User: Which surface does this nanobody cover on its target, an ATP synthase F1 delta/epsilon subunit N-terminal domain-containing protein from the Microgenomates group?

Target sequence: MNMTDELLTVEISSPDKQIWHGTAESVSSENSAGVFDILPFHANFITIIEDKPIKIKTLDKTEEFKFANSILYVSLNKVLIYTL

Starting nanobody: QVQLQESGGGLVQSGGSLRLSCAASRNISSFFVMGWYRQAPGNQRELVASILFDGRTEYVDSVKGRFTISRDIAENTVYLQMNSLNPEDTAVYYCKGTIIAGGRYYDYWGKGTQVTVSS

Structure prediction before any mutation:
């Protein structure tokens, strides 16, 4: 399997609604330890993002979102970004 | 202090079933995600199944269709129903839970329960 053929499934949600959903080559942001990148086959990961850009690189373009406080959770090629 | 306690492990024949339980010392609805991990000798601890705060579940491919994660909020317990077991499922199984509170996250692990599948 060619790893460049795999994409992440990304969901951004709040308690009330799904804000965004799609596939991506990568998701990048910053936590208290610094900048990080999520690529396909990334290990399980959970972190808090506070008022930092979240960049979602799709096949066509880069989407950018920013929230005061959100949870980023990575499991099994899925990225869930849950805002409060 | 949050404590997680696994039970239900043991020796079972290939093709058999076991149900693991993970009892939590606090309301499990406060966990963002809970899950089961396993570690065979000489291997890294690996995810088996997880259940998120909203009830969504995820499974590694090797257990899909055979294992079912579930929870009973009233009993503060998460379960792993393991069917069609084979020797490759032999491992110590650990319960893990993550709580998000006050803008921080906290991981908790159980002590593990041995599952041994004989051929």

Model: It covers a largely hydrophobic face made mostly of strands. Target I46, T47, I48, I71, Y73, L76 and Y82 meet the binder's three CDR loops and framework L47, while target E11 forms a salt bridge with binder R56. Numbering is sequential along each chain rather than by an antibody scheme. All structures and outcomes here are computed predictions, not laboratory measurements.

User: Each step modifies the incumbent, the best binder so far, and is compared with it. What does I to N at position 100, in CDR3, do?

Model: It ranks far worse. I100 lies against target I46, I48 and I71, whereas the asparagine variant has no reliable pose. A polar amide probably suits this greasy patch poorly.

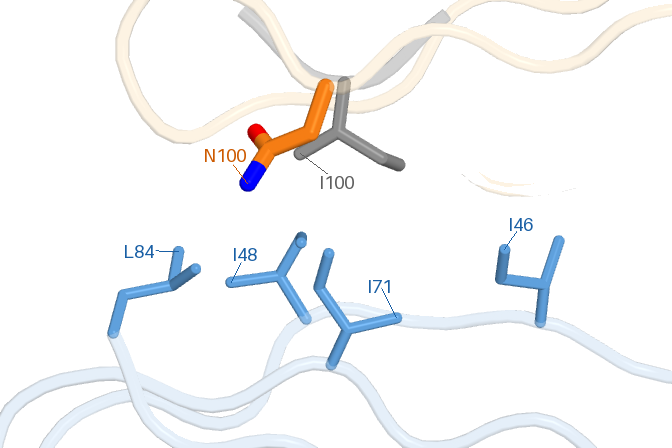
I to N at position 100 near target I46, I48 and I71, with the old side chain gray, the new one orange and target residues blue. These views use one predicted model apiece and draw its polar contacts as dashes; only those that persist from model to model count as bonds in the text.

User: And Y to W at position 59 in CDR2, with Y to L at position 105 in CDR3?

Model: The modelled interaction gets stronger, making this the incumbent. L105 keeps the tyrosine's contacts with target I46 and T47 and adds I48, plausibly a better aliphatic fit. Position 59 only grazes target L76 either way, and binder E58 gains a hydrogen bond to target Y73. Neither substitution can be credited alone.

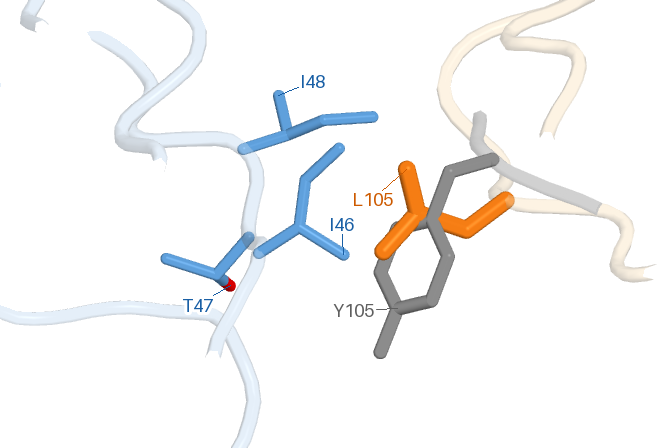
Y to L at position 105, with target I46, T47 and I48.

User: What about G to Q at position 103 and L to F at position 105, both in CDR3?

Model: The pair is predicted to diminish binding. Q103 packs against target I48, which glycine only brushed, and hydrogen-bonds to target E50. F105 keeps leucine's partners, and binder R56 reaches target L80. However, binder E58 loses its packing and salt bridge with target K78, which may outweigh the gains.

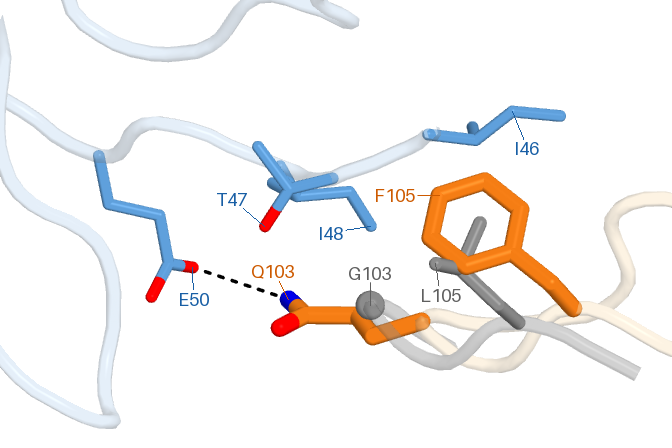
G to Q at position 103 and L to F at position 105, with target I46, T47, I48 and E50.

User: Suppose we take F to L at position 32 in CDR1 and R to I at position 104 in CDR3?

Model: That ranks far worse. The pose changes: F32 spans target I46, I71 and Y73, but L32 meets I71 and Y82. Position 104 loses its faint touch on target I48. I suspect the missing ring, though the substitutions are confounded.

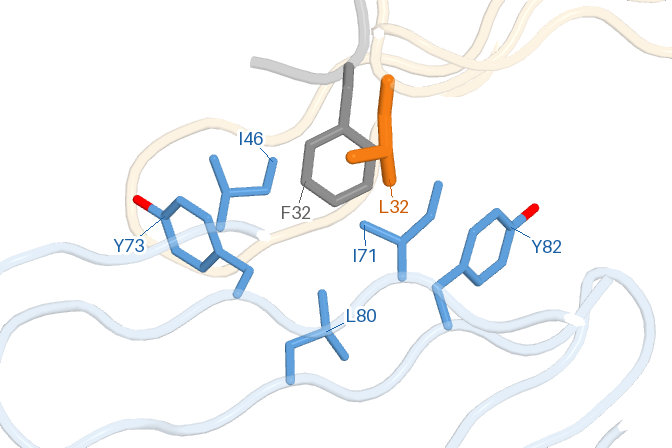
F to L at position 32, with target I46, I71, Y73 and Y82.

User: How about R to V at position 56 in CDR2, with I to V at position 100?

Model: The modelled interaction weakens. Valine at 56 cannot replace arginine's salt bridge to target E11 and finds no steady partner. V100 still meets target I71, while binder E58 stops packing against target K78. The lost charge pair is a plausible cause.

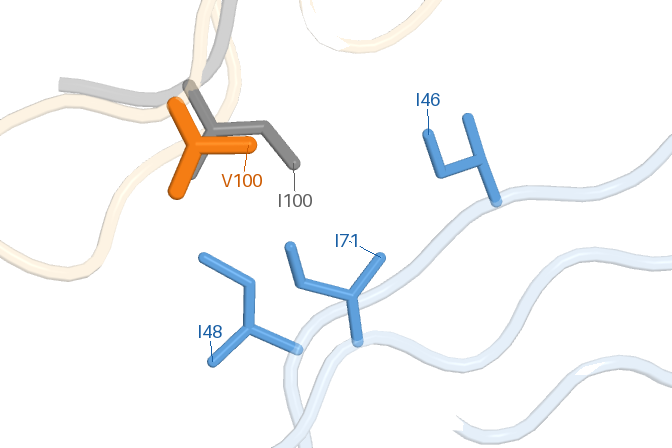
I to V at position 100, with target I46, I48 and I71.

User: And R to Y at position 56, again with I to V at position 100?

Model: This also ranks worse. Y56 trades the bridge to target E11 for a hydrogen bond to K78 and packing on K78 and L80. V100 keeps target I71. Binder E58 gains packing on target Y73 but loses its packing and bridge with K78. The new contacts apparently cannot make up for two salt bridges.

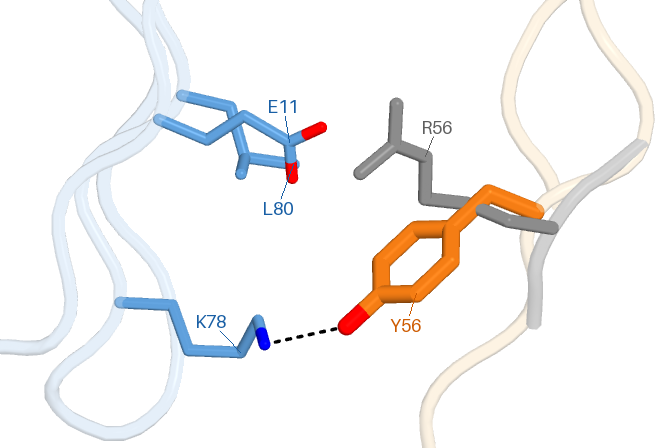
R to Y at position 56, with target E11, K78 and L80.

User: What does F to I at position 32 do alone?

Model: It is predicted to diminish binding sharply. Phenylalanine's contacts with target I46, I71 and Y73 give way to no dependable pose. Isoleucine is hydrophobic too, so the ring's broad, flat shape seems to matter.

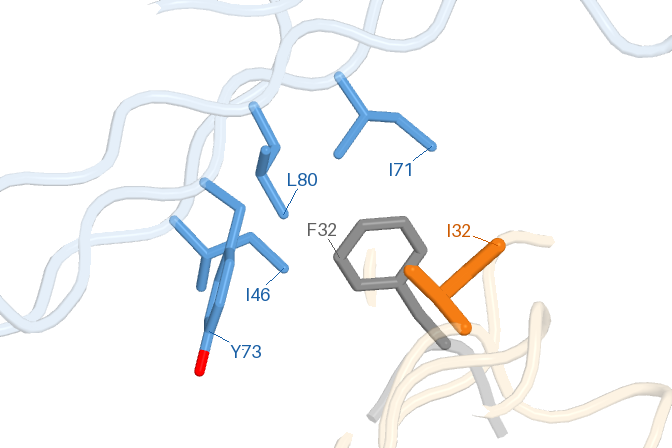
F to I at position 32, with target I46, I71 and Y73.

User: And L to V at position 105?

Model: That is predicted to boost binding, and it becomes the incumbent. V105 keeps target I46 and I48 but drops T47, while binder E58 shifts its packing from target K78 to Y73. A compact side chain may let the loop settle better, though the contacts don't establish why.

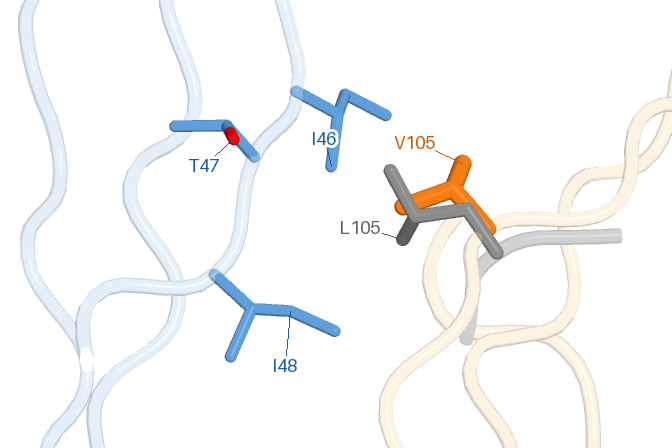
L to V at position 105, with target I46, T47 and I48.

User: What happens with E to Y at position 58, in CDR2?

Model: The modelled interaction gets much weaker. E58 hydrogen-bonds to target Y73 and S75, packs against Y73 and forms a salt bridge with K78. With tyrosine, no trustworthy pose emerges; a bulky, neutral ring presumably cannot sustain that network.

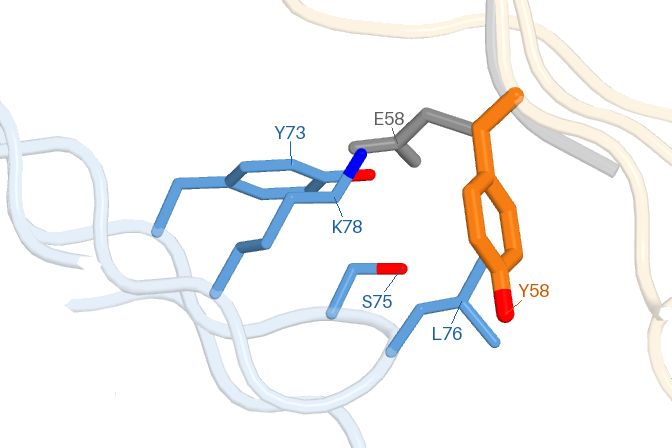
E to Y at position 58, laid onto the earlier design's pose, with target Y73, S75, L76 and K78.

User: How do L to M at position 52 in CDR2 and T to A at position 98 in CDR3 fare?

Model: They rank far worse. M52 keeps leucine's contact with target Y73 and adds Y82, but A98 only skims target I46, where threonine packed. Binder E58 also stops packing against target Y73. Either substitution could be loosening the fit.

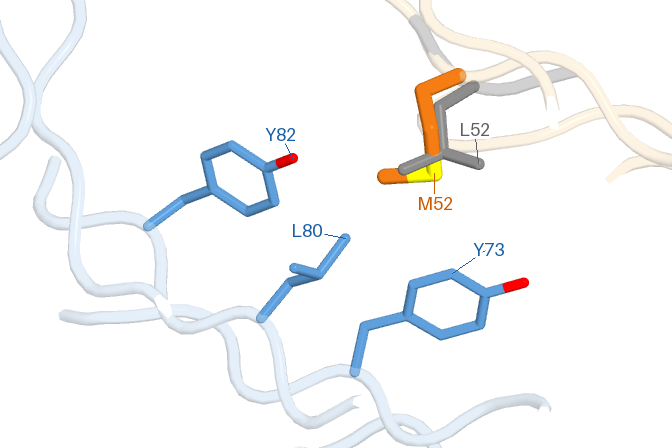
L to M at position 52, with target Y73, L80 and Y82.

User: What about F to W at position 53 in CDR2, with G to I at position 103?

Model: Predicted binding falls steeply. W53 meets target Y82 as phenylalanine did, I103 exchanges a light touch on target I48 for packing on E50, and binder E58 regains packing on target K78. These contacts don't explain the drop.

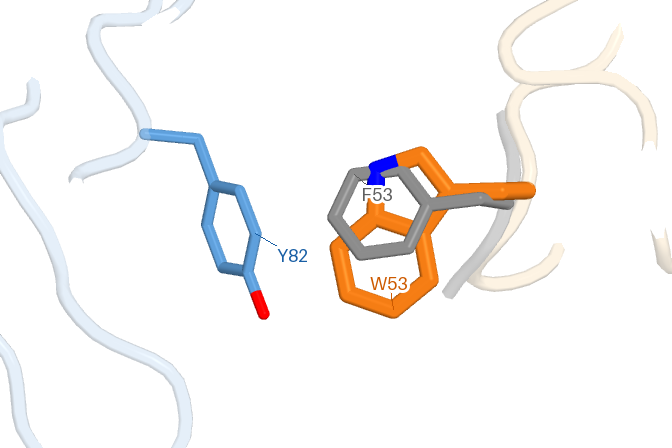
F to W at position 53, with target Y82.

User: And V to L at position 33, in CDR1?

Model: It ranks worse. Both side chains rest on target Y73, and binder F32 even picks up target I46. The contacts give no clear reason, though leucine may be too long for the space.

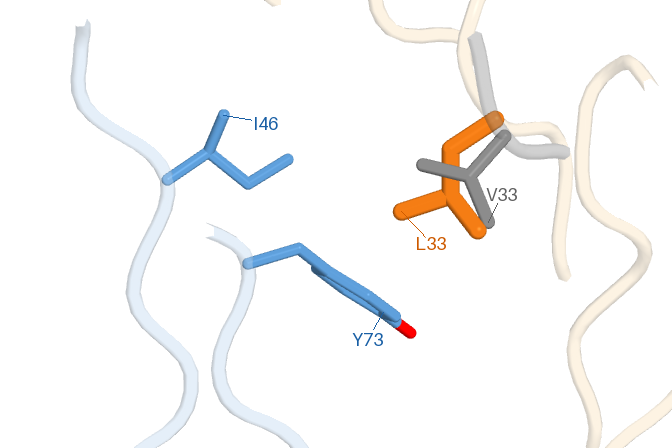
V to L at position 33, with target I46 and Y73.

User: Next, F to Q at position 53 with I to V at position 100?

Model: The modelled interaction gets weaker. Q53 loses phenylalanine's contact with target Y82, whereas V100 keeps target I48 and I71. Binder F32 gains target I46 and Y82, but perhaps cannot replace the lost aromatic pairing.

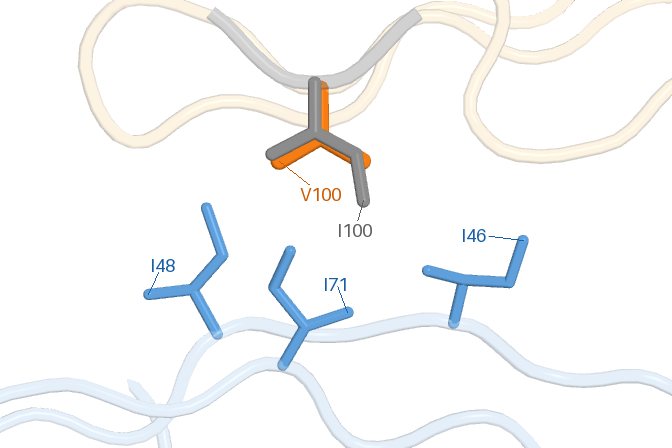
I to V at position 100, with target I46, I48 and I71.

User: And F to W at position 53 with R to L at position 56?

Model: Together they are predicted to diminish binding. Neither new side chain holds a steady contact, so the packing on target Y82 and the bridge to target E11 both disappear. Binder F32 gains target I46, apparently too little compensation.

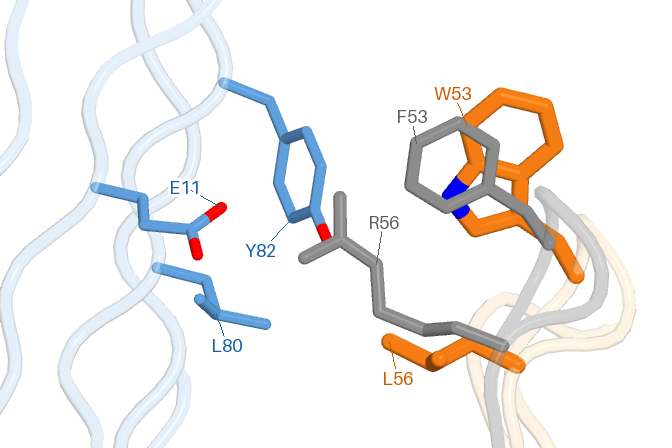
F to W at position 53 and R to L at position 56, with target E11, L80 and Y82.

User: What does I to L at position 100 do?

Model: It ranks worse. Leucine keeps target I71 but loses I48. Since the two side chains are isomers, isoleucine's branch next to the backbone probably fits this spot better.

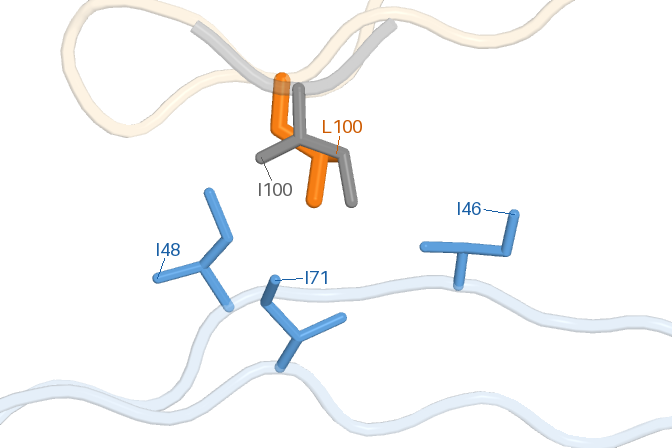
I to L at position 100, with target I46, I48 and I71.

User: How about F to I at position 32 with L to Y at position 52?

Model: The modelled interaction becomes far weaker. In an altered pose, both positions leave target Y73: I32 meets target I46 and I71, and Y52 meets I48 and I71. Isoleucine at 32 already fares badly alone, so the tyrosine's share is unclear.

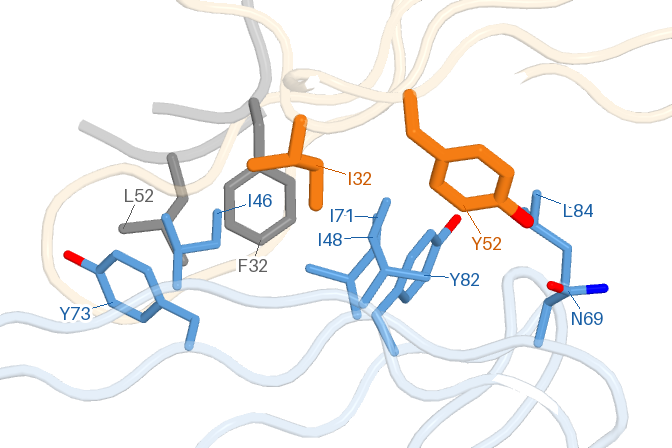
F to I at position 32 and L to Y at position 52, with target residues including I46, I48, I71 and Y73.

User: And I to V at position 100 with R to G at position 104?

Model: This ranks better and becomes the incumbent. V100 retains target I48 and I71, and position 104 only brushes I48 before and after, so the contacts don't explain the gain. Glycine might relax CDR3, but neither substitution is isolated. The earlier losses with V100 may owe more to the accompanying changes at 53 or 56.

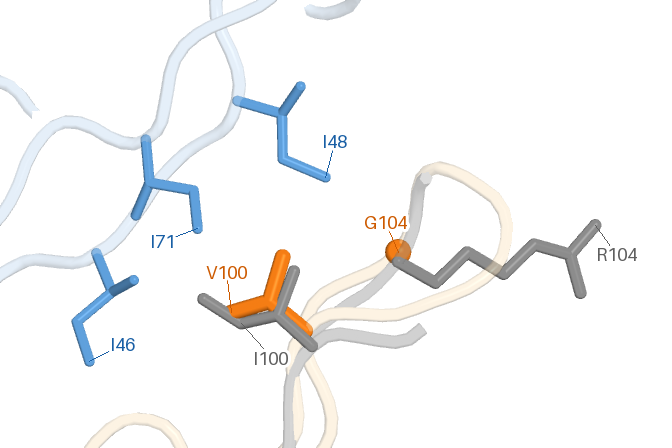
I to V at position 100 and R to G at position 104, with target I46, I48 and I71.

User: What about L to F at position 52?

Model: It is predicted to diminish binding greatly. F52 keeps target Y73 and adds L80, but binder V33 loses its contact with Y73. The larger ring may crowd out its neighbor.

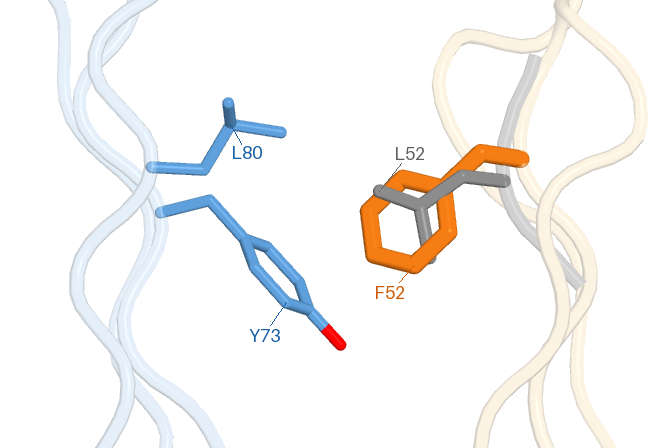
L to F at position 52, with target Y73 and L80.

User: And S to H at position 50 with E to A at position 58, both in CDR2?

Model: The design ranks worse. H50 packs against and hydrogen-bonds to target Y73, which serine hardly reached, and binder F32 gains target I46. But A58 gives up glutamate's network with target Y73, S75 and K78 and merely grazes L76, probably the greater loss.

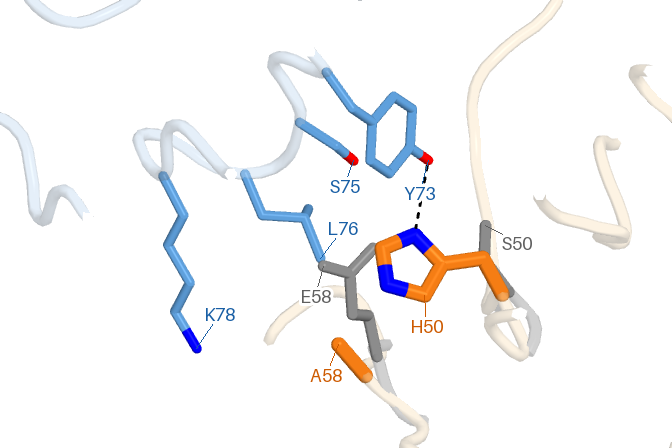
S to H at position 50 and E to A at position 58, with target Y73, S75, L76 and K78.

User: Which design is best overall?

Model: The one carrying Y to W at position 59, I to V at position 100, R to G at position 104 and Y to V at position 105. It ranks far better than the start, and its interface is predicted with confidence.

Final nanobody: QVQLQESGGGLVQSGGSLRLSCAASRNISSFFVMGWYRQAPGNQRELVASILFDGRTEWVDSVKGRFTISRDIAENTVYLQMNSLNPEDTAVYYCKGTIVAGGGVYDYWGKGTQVTVSS

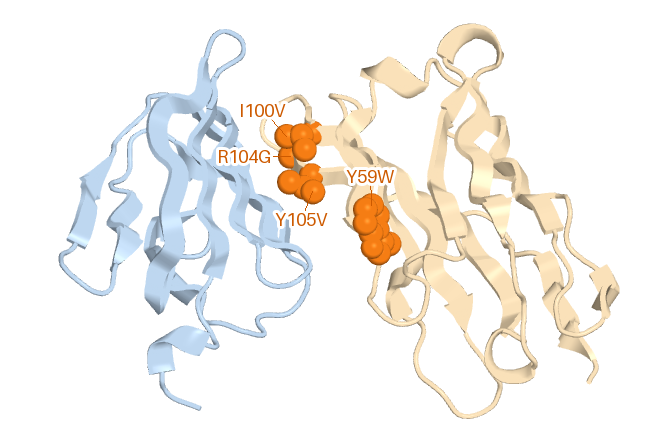
The whole final complex, with the target pale blue, the binder pale orange and side chains that differ from the start as orange spheres.

User: So what does this target want from a binder?

Model: The predictions favor a closely fitted hydrophobic center. Binder F32 lays its ring against target I71 and Y73, V33 and L52 also press on Y73, F53 meets target Y82, and framework L47 covers target L76. Over the target's I46, I48 and I71, they favor compact, beta-branched side chains at binder positions 98, 100 and 105.

Beside that center, they favor complementary charges: binder R56 for target E11, and binder E58 for target K78, with hydrogen bonds to Y73 and S75.

They disfavor removing those charges, losing the ring at 32, enlarging 33 or 52, and placing asparagine or leucine at 100. Replacing F53 or G103 also ranks worse, though only paired substitutions show it. Extra contacts alone do not ensure stronger predicted binding, especially when they displace existing ones.